The target is a PAAR domain-containing protein from Pseudomonas kielensis.

Target sequence: MRRYNITVGAKTTVNGTVRTGYGSWTIDGQAIACEGDEVECPACDSTGVIVCDGPHLPELMGGRAAALDGDLCHCKCDPPPRLIANQTTIIAS

Starting nanobody, numbered sequentially along the chain: QVQLQESGGGLVQAGGSLRLSCAVSGITVSKYAMYWYRQAPGKQRELVAIILKSGDTFYADSAKGRFTISRDNTKNTVYLQMDNLKPEDTAVYYCNALVDREFYWGQGTQVTVSS

Co-folded model of the target and the binder:
Amino acid sequence: MRRYNITVGAKTTVNGTVRTGYGSWTIDGQAIACEGDEVECPACDSTGVIVCDGPHLPELMGGRAAALDGDLCHCKCDPPPRLIANQTTIIAS
Amino acid sequence: QVQLQESGGGLVQAGGSLRLSCAVSGITVSKYAMYWYRQAPGKQRELVAIILKSGDTFYADSAKGRFTISRDNTKNTVYLQMDNLKPEDTAVYYCNALVDREFYWGQGTQVTVSS
Repeated sequence: MRRYNITVGAKTTVNGTVRTGYGSWTIDGQAIACEGDEVECPACDSTGVIVCDGPHLPELMGGRAAALDGDLCHCKCDPPPRLIANQTTIIAS
Repeated sequence: QVQLQESGGGLVQAGGSLRLSCAVSGITVSKYAMYWYRQAPGKQRELVAIILKSGDTFYADSAKGRFTISRDNTKNTVYLQMDNLKPEDTAVYYCNALVDREFYWGQGTQVTVSS
């Protein structure tokens, strides 16, 4: 299954929201999110960070790996929530 | 103009300690998430540690329990304390920040851990 890139504004499985991203690359006007980008998580009332899970493309976006659908939000939630892509235009294998 | 400059790298024996510094100008470090990355020869650059604006920290699995990220707001400097160093920690270490949707990187500092 191909995995989609994550952008600012994407949600998590517990309704968290991706808040930061790399502005040199956008999809539909929203910056691409990368490893380490911030995710506001209301479920545990904390700010988490994106942690890559599984294979990611070797090319880096400004020096960081691009986040993909299904990557983890490492916040205070246990288990960590997963990112849900809010766009299906750009996929990464 | 955002600038990041790493220092404190060097040669150390396994089990030893080093403290890396990242001197920052052009921004106030407490207002941004600050990151340490590393890149070993022949490998991709990888995340090591993060300190968020709140002061909350995150560590990659390879760093947990051995490395500590911190900051000194009066010196506008970010630190990485590395304890119990192993040969596999040998890499160039980079300080990084996301400022206004752009990534800024330092030039890196070499850490070499001998057995």

All structures and binding outcomes here are computational predictions, not laboratory measurements.

The first candidate carries the mutations Y35A and I50Y. The takeaway is that predicted binding deteriorates sharply relative to the parent sequence, the best design so far. Binder Y35, in CDR1, donates a hydrogen bond to the backbone of target G36 and lies against G36 and R64, while I50, in CDR2, touches target V49. Alanine cannot make that bond, and tyrosine may crowd V49, but the candidate has no reliable pose in which to check either idea.

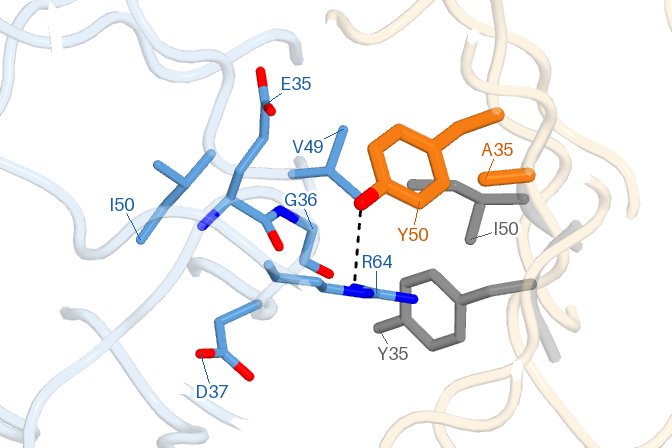
Binder Y35A and I50Y, with old side chains in gray, new ones in orange, and target residues including G36, V49 and R64 in blue. These views use one predicted model apiece and draw its polar contacts as dashes; the text goes by what most predictions agree on, which may be fewer bonds.

The next candidate combines Y35F and I50D. Its modelled interaction loses much of the strength of the parent sequence. Phenylalanine keeps the ring but lacks the hydroxyl that bonds to target G36, and aspartate brings a charge to the nonpolar surface of target V49. Either could be costly, and no dependable binding mode emerges.

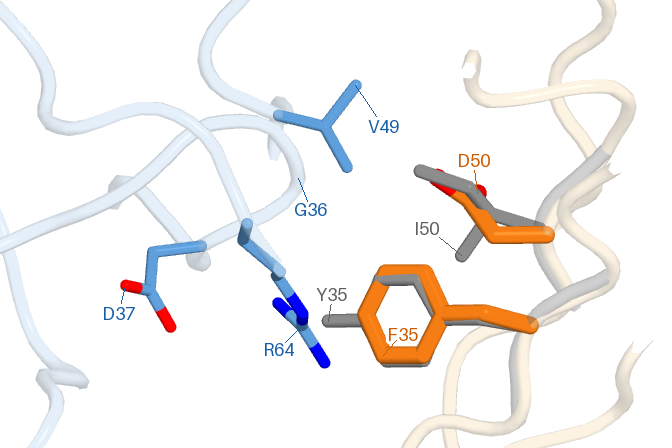
Y35F and I50D, laid onto the parent's pose, near target G36, V49 and R64.

Y35S with K53R may render the binder far less potent than the parent sequence, by prediction. Serine has a hydroxyl but is probably too short to reach target G36. In CDR2, K53 only grazes target E38, and arginine preserves its charge. The serine is thus the likelier cause, although the complex is too uncertain to show it.

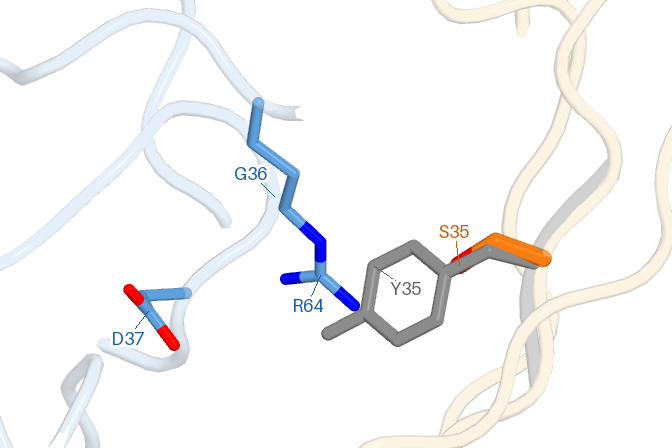
Y35S beside target G36, D37 and R64.

For Y35Q with E102Y, computed binding deteriorates steeply. Glutamine gives up the ring that rests on target R64, though it can still donate a hydrogen bond. In CDR3, tyrosine replaces the glutamate that bonds to target S24. Without a trustworthy pose, the two effects cannot be separated.

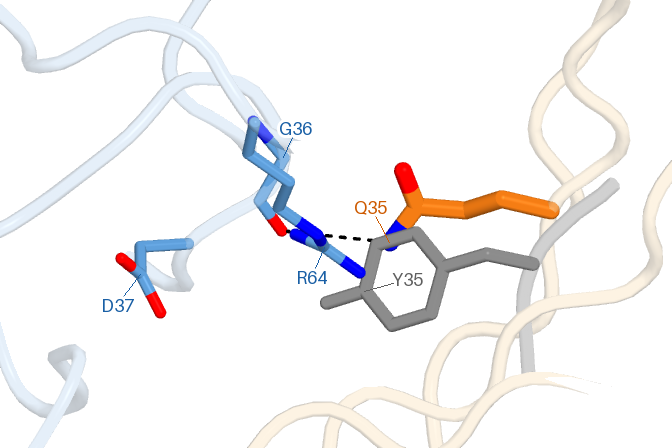
Y35Q beside target G36, D37 and R64.

The candidate bearing I50Y and F103E is predicted to interact far more weakly than the parent sequence. Binder F103, in CDR3, nestles among target Y22, C34, M61, G62 and R64. Glutamate might seem a partner for that arginine, but it sacrifices a broad aromatic surface and is costly to bury. Tyrosine again adds bulk by target V49, and the binder's placement is unresolved.

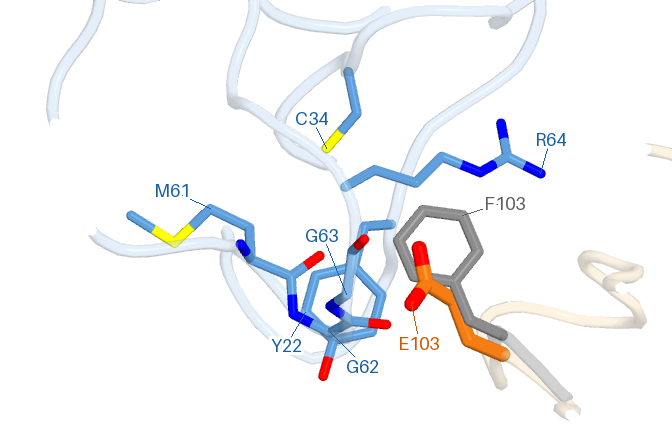
F103E, laid onto the parent's pose, among target Y22, C34, M61, G62 and R64.

L52V with A97Y is expected to make the binder much less potent. Binder L52, in CDR2, spans target E38, T47 and V49, which the shorter valine may fail to do. A97, in CDR3, only brushes target R64, and a tyrosine there may disturb the loop. Both explanations are tentative, since no convincing complex forms.

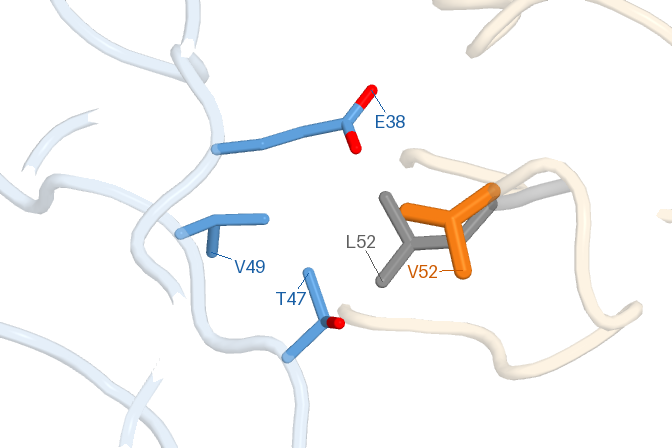
L52V, laid onto the parent's pose, facing target E38, T47 and V49.

With K53H and F58N, predicted binding falls a long way. K53 has little contact to lose, but F58, also in CDR2, covers target V49, V51 and H74. A small polar asparagine is plausibly a poor cover for this largely hydrophobic patch, though its position cannot be modelled reliably.

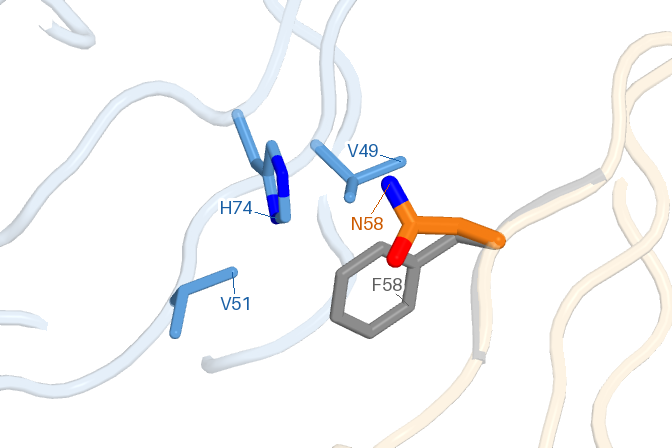
F58N, laid onto the parent's pose, facing target V49, V51 and H74.

The modelled interaction of the K53P and F103H candidate is far weaker than that of the parent sequence. Proline restricts the CDR2 backbone near target E38. Histidine keeps a ring at binder position 103, but a smaller, more polar one that may fill the space by target Y22 and C34 poorly. The docking remains uncertain.

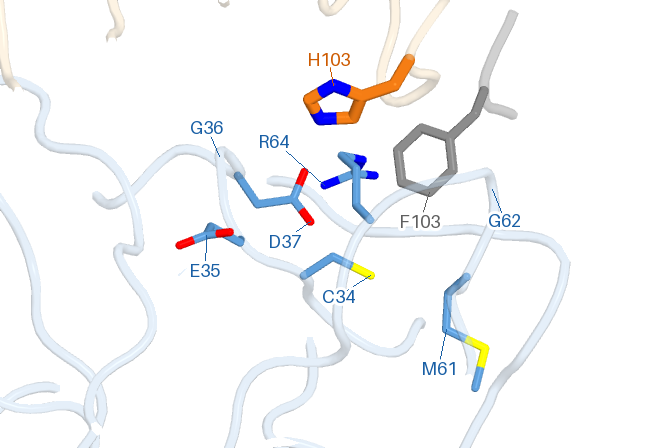
F103H among target C34, D37, M61, G62 and R64.

Y35V with F103L is predicted to leave the binder far less potent. Valine cannot bond to target G36, and leucine, though hydrophobic, lacks the flat face of phenylalanine. Both replaced rings lie against target R64, so that residue may lose much of its cover. No well-defined pose results.

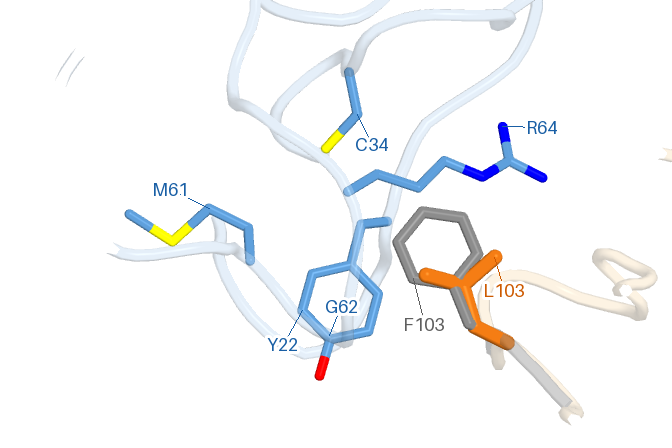
F103L, laid onto the parent's pose, among target Y22, C34, M61, G62 and R64.

For Y35I with R101L, computed binding again deteriorates greatly, leaving no credible pose. Isoleucine has no side-chain donor for target G36. Binder R101, in CDR3, touches target G23 and bonds to it backbone to backbone, which leucine could also do. Suspicion therefore falls more on position 35.

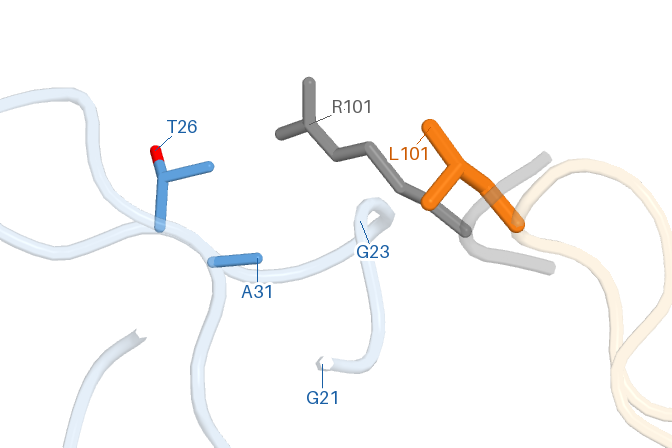
R101L near target G21, G23, T26 and A31.

The candidate with L98V and F103H loses a great deal of predicted strength. Valine shortens the CDR3 side chain that touches target T20, and histidine again replaces the phenyl ring beside target Y22. The arrangement is unresolved, but a second large loss involving F103H suggests that histidine suits this site badly.

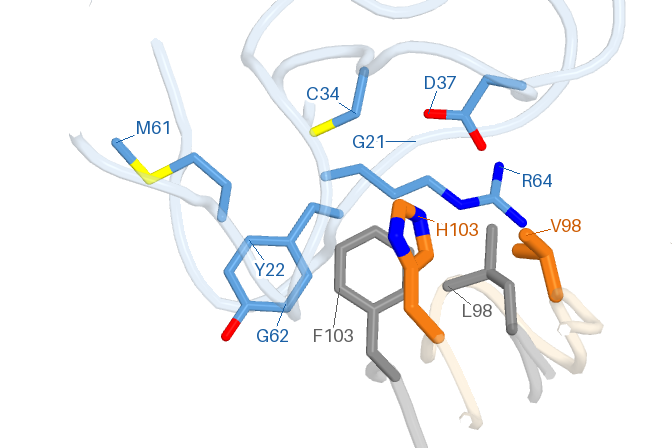
L98V and F103H near target G21, Y22, C34, D37 and R64.

A33L with L98E is expected to lower potency drastically. Binder A33, in CDR1, makes only a glancing contact with target E38 and may lack room for leucine. Glutamate trades a nonpolar contact with target T20 for a negative charge near the acidic D37 and E38. Crowding and repulsion are both possible, but there is no firm pose to confirm them.

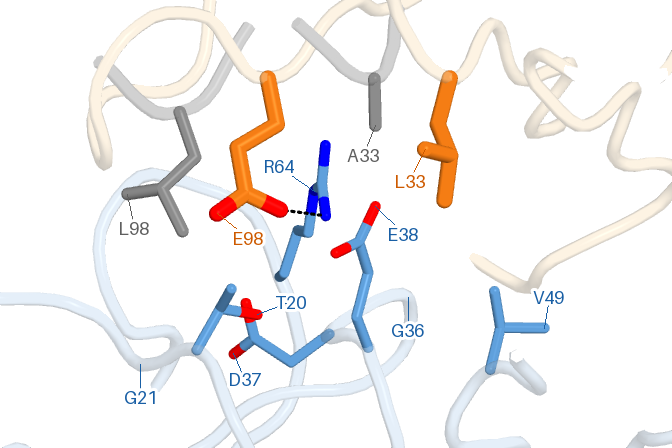
A33L and L98E near target T20, D37, E38 and R64.

For Y35Q with L98T, predicted binding improves greatly. Binder Q35 keeps the hydrogen bond and contact with target G36 while giving up contact with R64. T98 leaves target T20 and forms a hydrogen bond to R64. Elsewhere, binder I50 now touches target G36, R101 shifts its packing from target G23 to V8 and G21, and F103 loses target M61.

Glutamine appears long enough to stand in for tyrosine as a donor, while threonine gives the arginine a new polar partner. Since Y35Q fared badly alongside E102Y, its value may depend on the accompanying mutation, and neither change can take sole credit. This candidate becomes the parent sequence, carrying both forward.

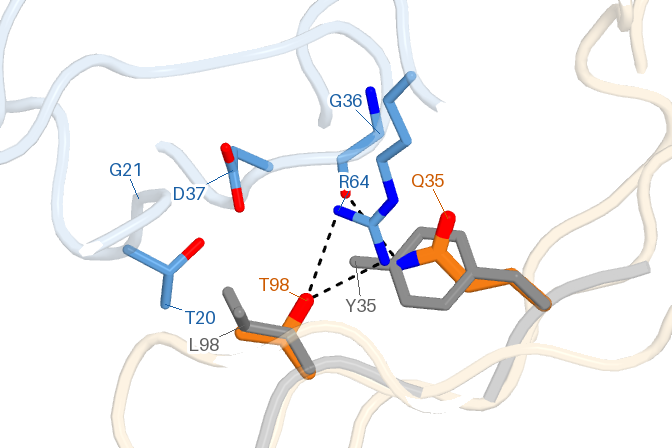
Y35Q and L98T near target T20, G36, D37 and R64.

The candidate adding K53P and F58I loses modelled strength against the new parent sequence. P53 has no lasting target contact, and I58 keeps target V49 but loses V51 and H74. Binder F103 regains target M61, while R101 loses G21. Hydrophobicity alone seems insufficient at position 58, where the ring reaches farther, although the proline may share the blame.

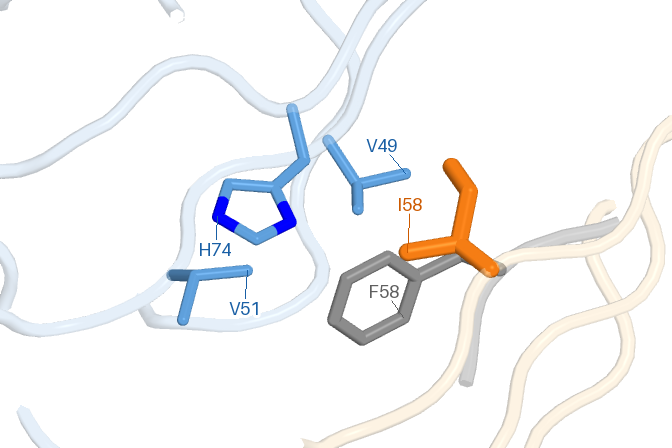
F58I facing target V49, V51 and H74.

E102L with F103T may make the binder far less potent, according to the prediction. Leucine cannot keep the side-chain hydrogen bond to target S24, and threonine is probably too small to bridge target Y22, C34, G62 and R64. The binder cannot be placed with confidence.

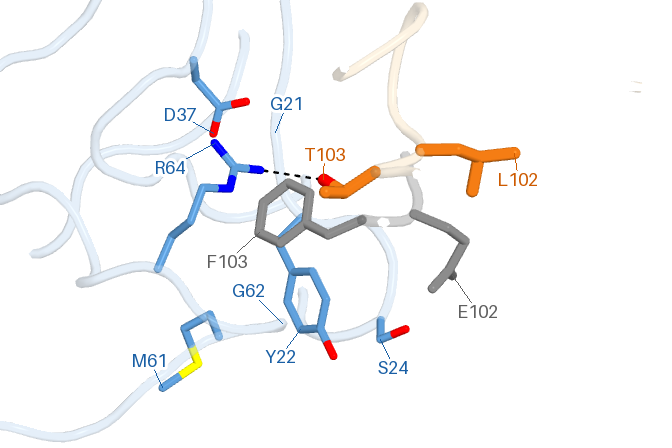
E102L and F103T near target Y22, S24, G62 and R64.

With F58L and T98A, computed binding deteriorates severely and the pose becomes unreliable. Alanine removes the hydroxyl that bonds to target R64, and leucine replaces the ring over target V49, V51 and H74. The result fits a role for either feature without isolating one.

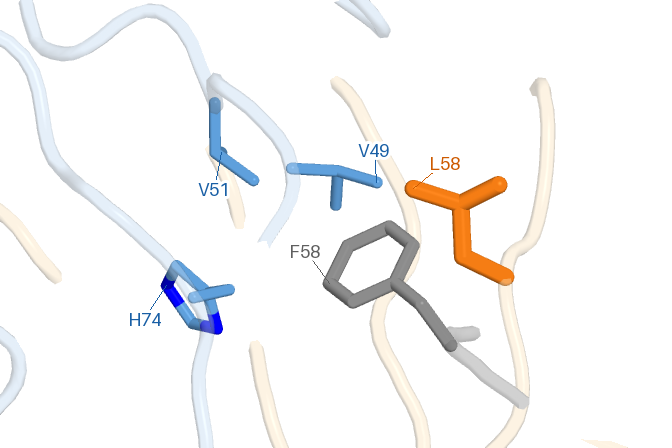
F58L facing target V49, V51 and H74.

The predicted interaction of the A33Y and F103S candidate is much weaker than that of the parent sequence. Binder A33 now sits against target E38, where tyrosine may be too bulky. Serine would leave the space between target Y22 and R64 largely empty. No clear binding mode is available to test these inferences.

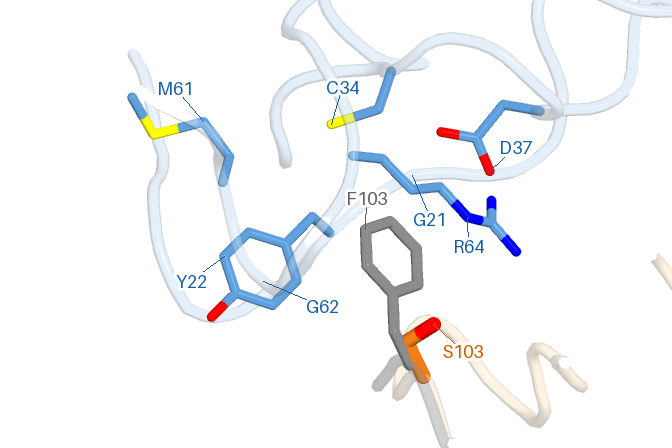
F103S, laid onto the parent's pose, among target Y22, C34, G62 and R64.

N96D with R101L is expected to render the binder far less potent. In CDR3, D96 turns the hydrogen bond with target R64 into a salt bridge. L101 keeps the backbone bond to target G23 and the contact with G21, losing V8 but touching G23. These contacts do not explain so large a loss. One possibility is that shielding the aspartate from water costs more than the salt bridge returns.

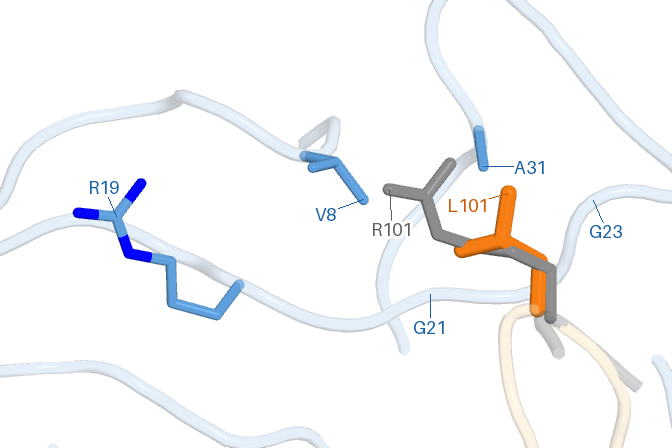
R101L near target V8, G21, G23 and A31.

For R101L with F103Y, predicted binding improves over the parent sequence. Binder L101 keeps the backbone bond to target G23 and now lies against T20, G21 and A31 rather than V8 and G21. Y103 preserves the ring's contacts with target Y22, C34, G62 and R64, adds G21 and D37, and forms a hydrogen bond to D37.

Tyrosine appears to suit a site that takes an aromatic ring but has a carboxylate at its edge. Neither mutation is tested alone, although leucine's presence here points toward N96D as the liability in the previous candidate. Both mutations are kept.

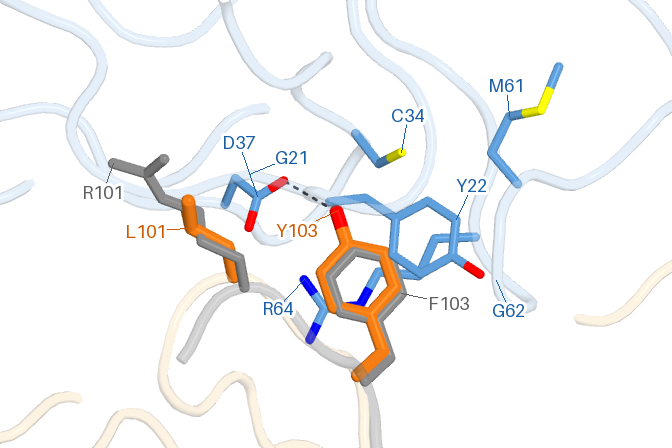
R101L and F103Y near target G21, Y22, C34, D37 and R64.

The best design therefore carries Y35Q, L98T, R101L and F103Y. It has a confidently modelled interface and is predicted to bind far better than the starting nanobody.

Final sequence: QVQLQESGGGLVQAGGSLRLSCAVSGITVSKYAMQWYRQAPGKQRELVAIILKSGDTFYADSAKGRFTISRDNTKNTVYLQMDNLKPEDTAVYYCNATVDLEYYWGQGTQVTVSS

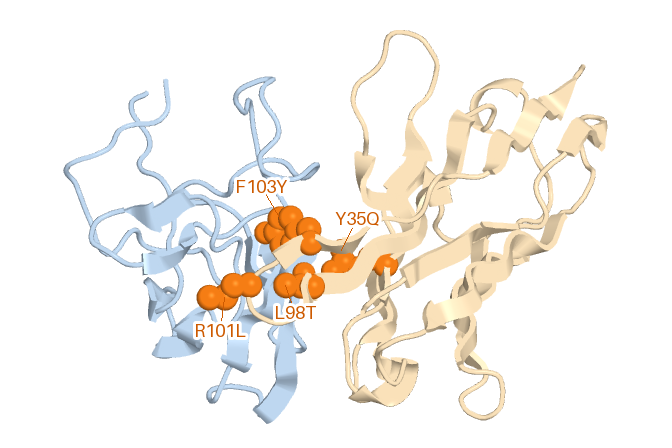
The whole final complex, with the target in pale blue, the binder in pale orange and the side chains that differ from the start as orange spheres.

The predictions favor a binder that surrounds target R64 with neutral hydrogen-bond partners and aromatic rings. Binder Y37, N96 and T98 supply the bonds, while Y37, Y103 and W105 lie against it. Position 103 appears to need a large ring, with tyrosine also able to engage target D37. Position 35 seems to need a donor long enough to reach the backbone of target G36, as glutamine does in the design with T98.

On the neighboring strands, the predictions favor F58 over target V49, V51 and H74, aliphatic I50 and L52 nearby, and a small A33 against target E38. Position 101 bonds to target G23 through its backbone and can accommodate leucine. Binder Q44 and W105 bond to the backbone of target P58 and G62, and D56 pairs with target K76, though these positions are untested.

Because every mutation is tested in a pair, the cautions are inferences. The predictions disfavor short or nonpolar side chains at binder position 35, smaller ones at 58 and 103, added bulk at 33 and 50, and new negative charges within the interface, even where a salt bridge to target R64 can form.